The starting design is a 113-residue nanobody that sits against a largely helical surface of its target, a DUF1127 domain-containing protein from Rhodobacterales.

Target sequence: MAQVINFPSATTTSGFGHGLFSAIARAVADYRLFLRTLTELRALNDRELRDLGISRYSIREIAYDSVYGR

Starting binder: DVQLVESGGGLVQPGGSLRLSCAASESSFLGGINAWYRQGPGEQRELVAVIIDESTEKYADSVKGRFTISRDNAKNMVYLLMSNLRPEDTAVYYCNRINAGPWGQGTQVTVSS

Co-folded model of the target and the binder:
Amino acid sequence: MAQVINFPSATTTSGFGHGLFSAIARAVADYRLFLRTLTELRALNDRELRDLGISRYSIREIAYDSVYGR
Amino acid sequence: DVQLVESGGGLVQPGGSLRLSCAASESSFLGGINAWYRQGPGEQRELVAVIIDESTEKYADSVKGRFTISRDNAKNMVYLLMSNLRPEDTAVYYCNRINAGPWGQGTQVTVSS
Repeated sequence: MAQVINFPSATTTSGFGHGLFSAIARAVADYRLFLRTLTELRALNDRELRDLGISRYSIREIAYDSVYGR
Repeated sequence: DVQLVESGGGLVQPGGSLRLSCAASESSFLGGINAWYRQGPGEQRELVAVIIDESTEKYADSVKGRFTISRDNAKNMVYLLMSNLRPEDTAVYYCNRINAGPWGQGTQVTVSS
């Protein structure tokens, strides 16, 4: 069970109460997208990864960057 | 149940350009990592390009610098812009989500003088 995380909103465009719920929802959605991206990339076979120039050791970093934008 | 519709193929001369489009009947199907594949005459289907997000695309070496994958999440559309086409790019092109099972009919691209 994931813990409910209390993130105060840093955005200037929403009210603090609504901003907090929106921030939590975005965080949950981003994490789910990260896990899905990670799983999909890990399911590629060695030939597909090589053809795309992706190291299997870089997959976590690629998935993280795609969702969180380092 | 899910239907994939590839379109935009055709006959072009070498050096020409085409833009392929992909629509899915259900909006959730094109989420995640979207891809274009191709299958030439007598060949196995091969992965050509993937879009991981709007700023992260990967390409097979044979098409790097000539093809560009993109997507419009609001319209649930994925695109493949093909430029500087060569006869060896002749194939049926398919879109899909990575590791998905169902395939559409594809769109034929023929590059010939």

Nothing here is measured in a lab: every structure and every effect is a computed prediction. Residues are numbered sequentially along each chain, not by an antibody scheme.

In the binder's CDR1, Ile33 rests on target Thr37, Glu40 and Leu41. Framework Leu47 and CDR2's Val50 and Lys58 gather around target Leu52, while Asp53 meets target Ser66. From CDR3, Ile98 lies against target Glu40 and Leu44.

## Glutamate at 53

Binder Asp53 touches target Ser66. Does the p.Asp53Glu mutant lose affinity? No, predicted affinity is preserved. The longer side chain reaches target Leu33 instead, without clear benefit, so the start remains the working design.

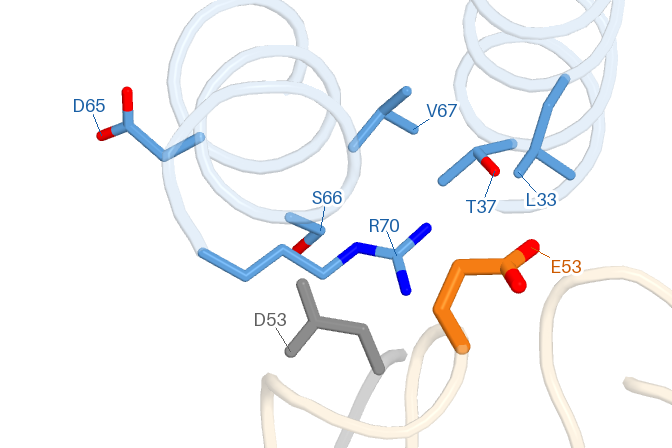
p.Asp53Glu near target Leu33 and Ser66, with the old side chain gray, the new one orange and target residues blue. The close-ups each come from a single predicted structure, whose polar contacts are dashed; some don't hold up in repeat predictions, and the text doesn't count them.

## Phenylalanine at 53

What does p.Asp53Phe, replacing the same aspartate, do to binding? The prediction is essentially unchanged. The ring touches target Leu33, Ser66 and Val67, but broader contact alone earns nothing.

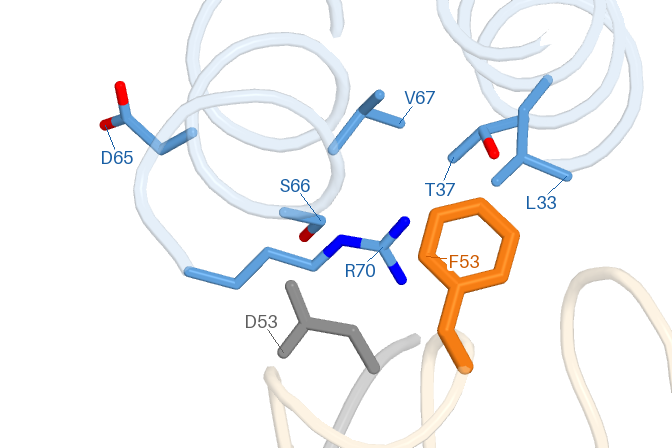
p.Asp53Phe beside target Leu33, Ser66 and Val67.

## Serine at 99

Binder Asn99 hydrogen-bonds to the backbone of target Glu40. Is binding preserved with p.Asn99Ser? Yes, it is predicted to hold. Serine also bonds to Glu40, probably filling the same role.

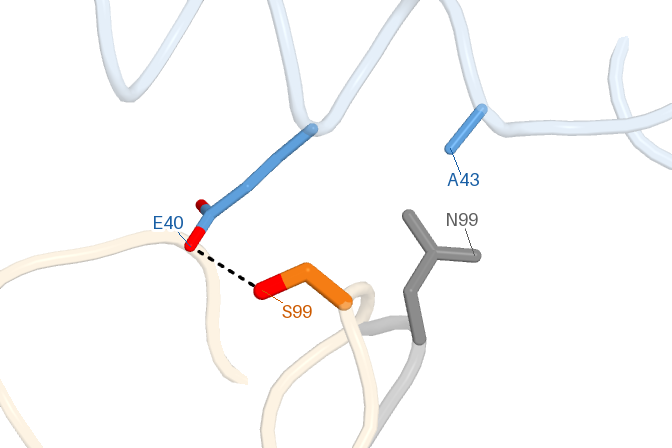
p.Asn99Ser with target Glu40 and Ala43.

## Arginine at 31

Binder Gly31 only grazes target Arg36. Is p.Gly31Arg a keep, a cut or a toss-up? A toss-up: modelled binding is flat. Arginine stays just as peripheral, which may spare it serious charge repulsion.

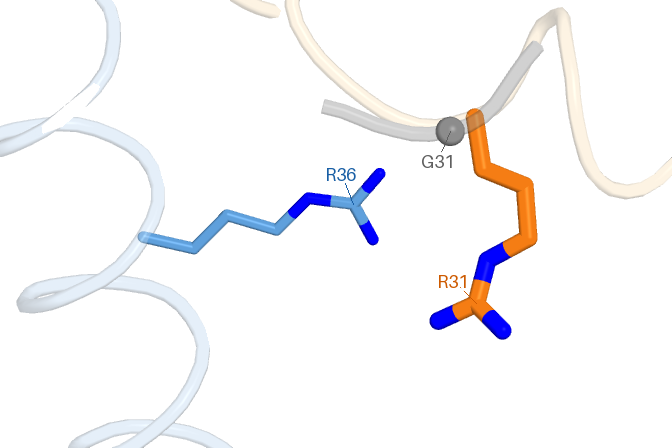
p.Gly31Arg near target Arg36.

## Serine at 53

Would p.Asp53Ser, removing the acid beside target Ser66, hurt binding? No real effect is expected. Serine keeps that contact, and a new salt bridge from binder Arg97 to target Glu40 brings no evident reward.

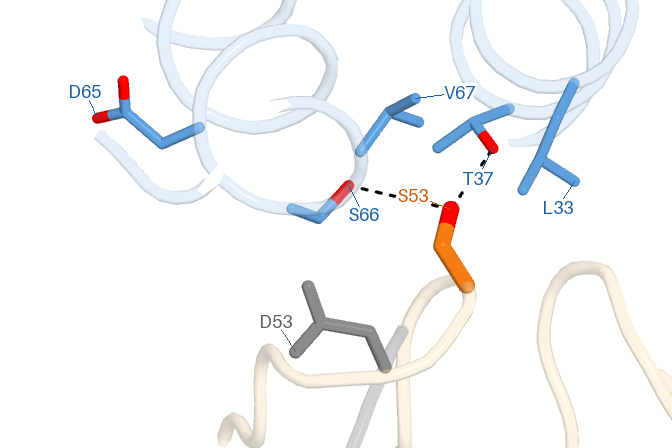
p.Asp53Ser with target Asp65, Ser66 and Val67.

## Positions 59 and 97

Binder Tyr59 skims target Asp51 and Leu52, while Arg97 sits near the similarly charged target Arg36. Does combining p.Tyr59Asn and p.Arg97Tyr cost affinity? No, computed affinity holds. Both replacements make only marginal contact, and the charge pairing disappears without a net gain.

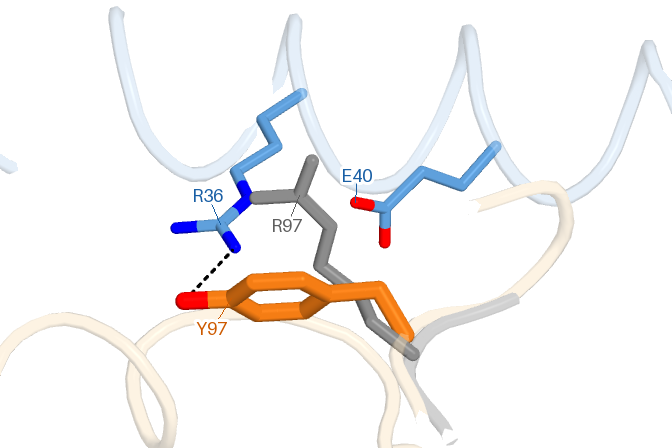
p.Arg97Tyr near target Arg36 and Glu40.

## Leucine at 32

Binder Gly32 hardly reaches target Arg36 and Glu40. What follows from p.Gly32Leu? Predicted binding becomes stronger, making this the working design. Leucine settles against target Leu33, Arg36, Thr37 and Glu40, probably covering helix surface that glycine leaves bare.

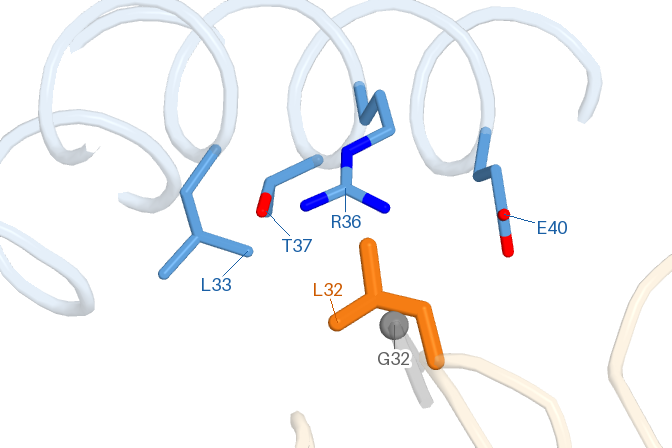
p.Gly32Leu against target Leu33, Arg36, Thr37 and Glu40.

## Glutamine at 32

Binder Leu32 now spans that helical patch. Is binding preserved with p.Leu32Gln? No, it is predicted to fall. Glutamine retains only target Arg36, suggesting that a polar amide suits the patch less well.

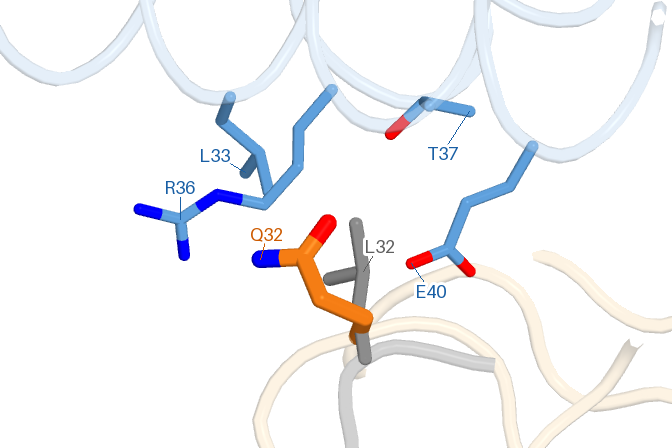
p.Leu32Gln with target Leu33, Arg36, Thr37 and Glu40.

## Methionine at 52

Binder Ile52 contacts target Thr37 and Ser66. What's the call on p.Ile52Met? Indifferent: predicted binding is flat, and isoleucine stays. Flexible methionine meets target Leu41, Ile62 and Ser66, apparently an even trade.

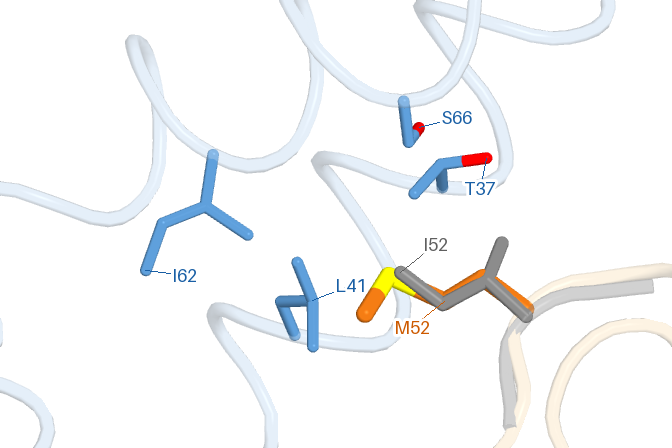
p.Ile52Met among target Thr37, Leu41, Ile62 and Ser66.

## Positions 55 and 58

Binder Ser55 brushes target Ser66, and Lys58 lies on target Ile54 and Ile62. Would p.Ser55Ile with p.Lys58Arg hurt? Yes, predicted binding suffers badly. The mutant cannot be placed reliably, so contacts cannot explain the loss or single out either mutation.

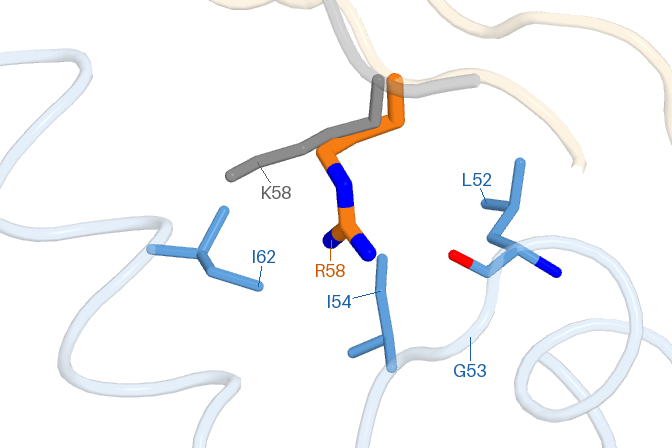
p.Lys58Arg laid onto the working design's pose, near target Leu52, Ile54 and Ile62.

## Positions 55 and 98

Binder Ile98 rests on target Glu40 and Leu44, with Ser55 at the fringe of target Ser66. Does the mutant carrying p.Ser55Asn and p.Ile98Tyr lose affinity? Yes, the predicted loss is large. No trustworthy pose emerges; tyrosine may be too bulky, but either mutation could be responsible.

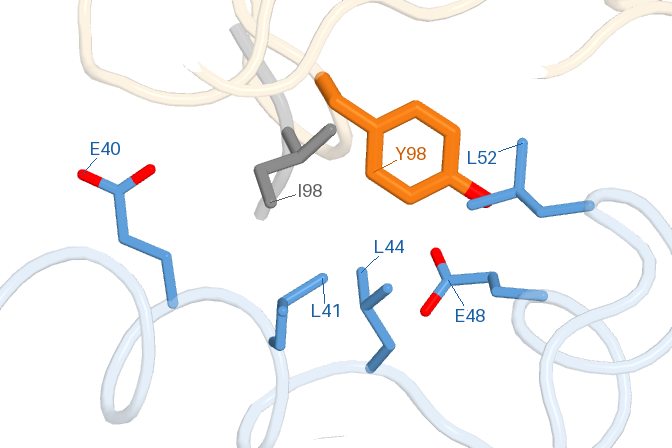
p.Ile98Tyr near target Glu40, Leu41 and Leu44.

## Phenylalanine at 32

Binder Leu32 covers target Leu33, Arg36, Thr37 and Glu40. What consequence does p.Leu32Phe have? Modelled binding weakens. Like glutamine, the ring keeps only Arg36, so shape seems to matter alongside hydrophobicity.

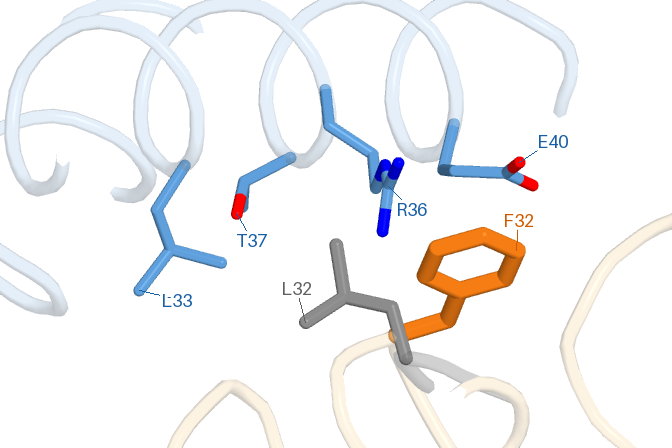
p.Leu32Phe with target Leu33, Arg36, Thr37 and Glu40.

## Leucine at 58

Binder Lys58 leans on target Ile54 and Ile62. Is binding preserved with p.Lys58Leu? Preserved and improved, by prediction, so the mutation joins the working design. Leucine shifts to target Leu52, and binder Ile52 picks up target Leu41. This greasy neighbourhood plausibly prefers an uncharged side chain.

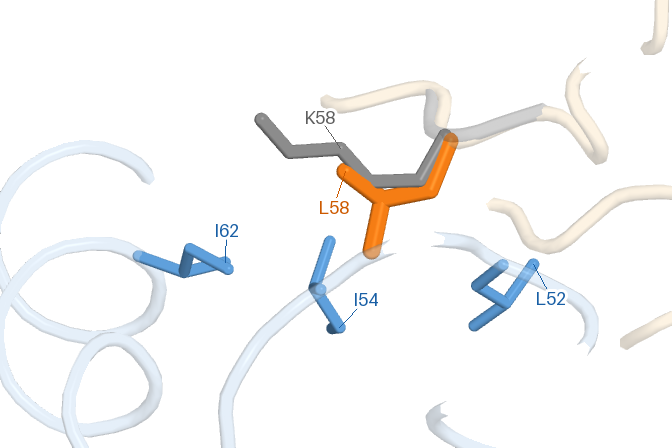
p.Lys58Leu beside target Leu52, Ile54 and Ile62.

## Positions 33 and 53

Binder Ile33 touches target Thr37 and Leu41, while Asp53 now just grazes target Arg70. Keep or cut p.Ile33Val with p.Asp53Leu? Keep: predicted binding improves, and both enter the working design.

Leu53 nestles against target Leu33, Ser66 and Val67, and Val33 against target Glu40 and Leu41. Binder residues 32 and 33 both gain backbone hydrogen bonds to Glu40. The smaller valine may let the loop settle, although neither mutation is tested alone.

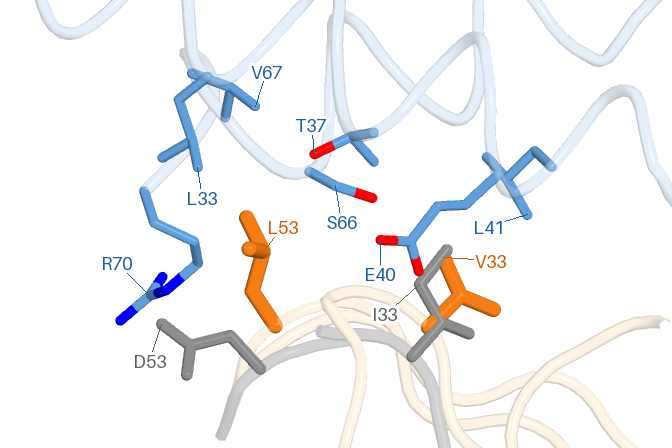
p.Ile33Val and p.Asp53Leu with target Leu33, Glu40, Leu41, Ser66 and Val67.

## Methionine at 29

Binder Phe29 has no consistent contact with the target. Would p.Phe29Met hurt binding? No, little effect is expected. Methionine also stays off the interface, which probably explains why.

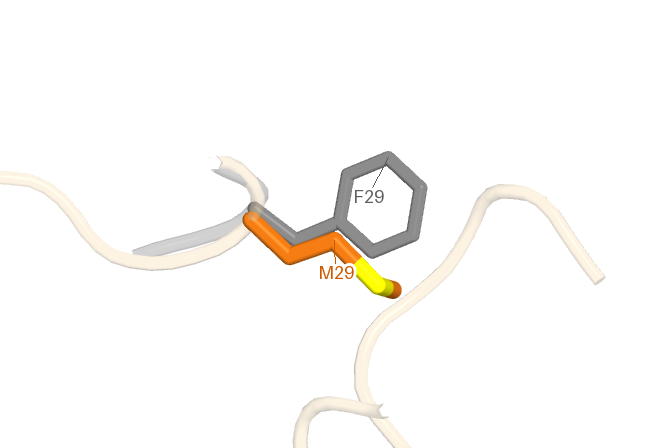
p.Phe29Met, with no target residue near enough to draw.

## Tryptophan at 52

Binder Ile52 now sits against target Leu41 and Ser66. Does p.Ile52Trp lose affinity? Yes, computed affinity drops sharply. Tryptophan adds target Thr37 and Ile62 and bonds to Ser66. However, binder Leu32 loses its hydrogen bond to target Glu40, and binder Ser55 and Thr56 lose theirs to Ser66. The large ring likely displaces its neighbours.

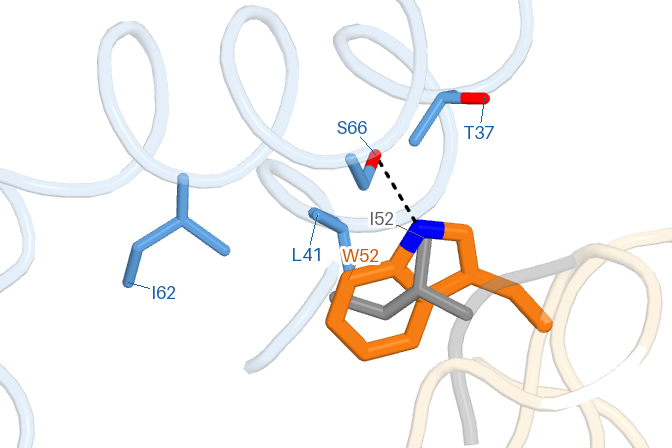
p.Ile52Trp among target Thr37, Leu41, Ile62 and Ser66.

## Positions 31 and 98

Binder Gly31 skims target Glu40, and Ile98 contacts target Ala43 and Leu44. What do p.Gly31Glu and p.Ile98Arg do together? Predicted binding becomes much weaker. Glu31 finds no steady partner. Arg98 forms a salt bridge with target Glu40, but binder Leu32 loses its bond to that residue and its packing on target Leu33 and Arg36. Disturbing CDR1 seems to outweigh the new bridge, whichever mutation causes it.

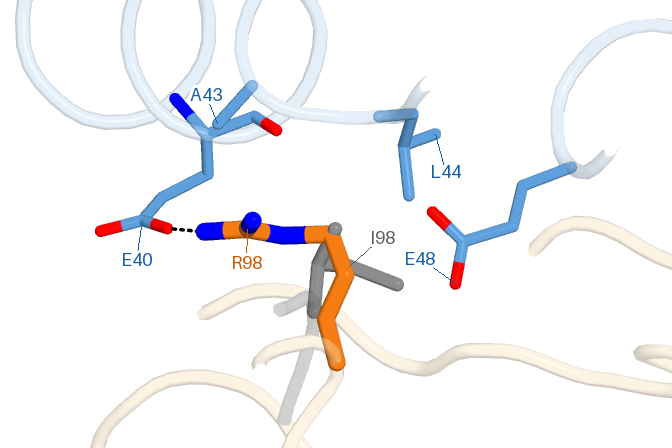
p.Ile98Arg near target Glu40, Ala43 and Leu44.

## Positions 32 and 98

Binder Leu32 touches target Leu33, Arg36 and Glu40, while Ile98 meets target Ala43 and Leu44. Is binding preserved with p.Leu32Pro plus p.Ile98Val? No, it is predicted to decline. Proline, lacking a backbone NH, makes no hydrogen bond to Glu40 and trades Leu33 for target Thr37. Valine keeps only Leu44. Either change could contribute.

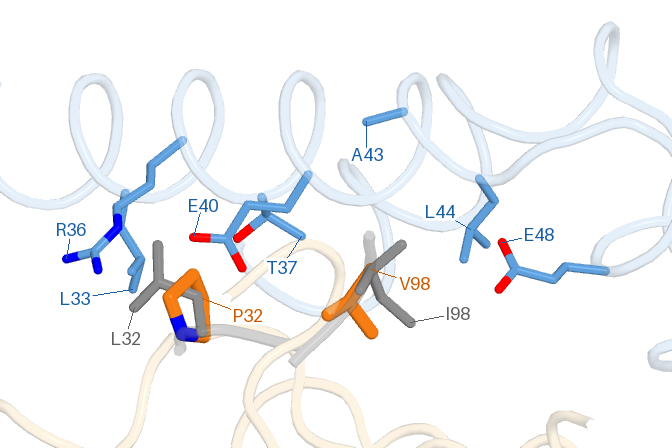
p.Leu32Pro and p.Ile98Val with target Leu33, Arg36, Glu40, Ala43 and Leu44.

## What this target wants

The best design carries p.Gly32Leu, p.Ile33Val, p.Asp53Leu and p.Lys58Leu. Its interface is confidently modelled, and it is predicted to bind far better than the start.

Final binder: DVQLVESGGGLVQPGGSLRLSCAASESSFLGLVNAWYRQGPGEQRELVAVIILESTELYADSVKGRFTISRDNAKNMVYLLMSNLRPEDTAVYYCNRINAGPWGQGTQVTVSS

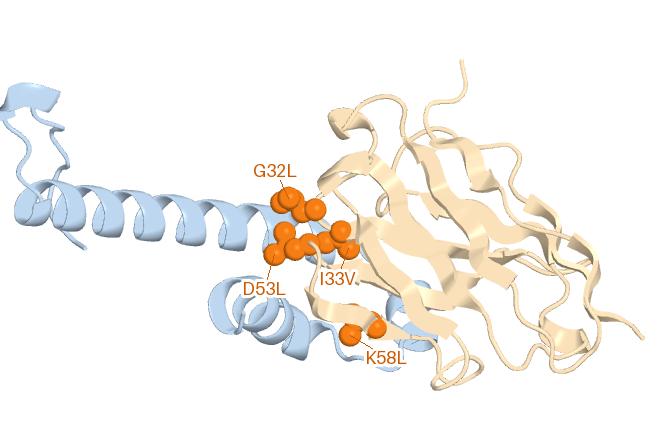
The final complex, with the target pale blue, the binder pale orange and side chains that differ from the start as orange spheres.

The predictions favor medium-sized aliphatic side chains. At binder position 32, leucine beats glycine, glutamine and phenylalanine. Leucine at 58 joins binder Leu47 and Val50 around target Leu52. Val33 and Leu53 help as a pair, though other substitutions at 53 alone change little. Position 52 accepts isoleucine or methionine, and isoleucine is the safest choice at 98, where every replacement fares worse but always alongside another mutation.

Hydrogen bonds frame this packing: from the CDR1 backbone to target Glu40, from binder Ser55 and Thr56 to target Ser66, and from framework Tyr37, Gln44 and Leu47 to target Glu48, Arg47 and Asp51, respectively. The predictions argue for caution at Ser55, against large rings at 32 and 52, and against buying a new contact at the expense of CDR1's hold on the target helix.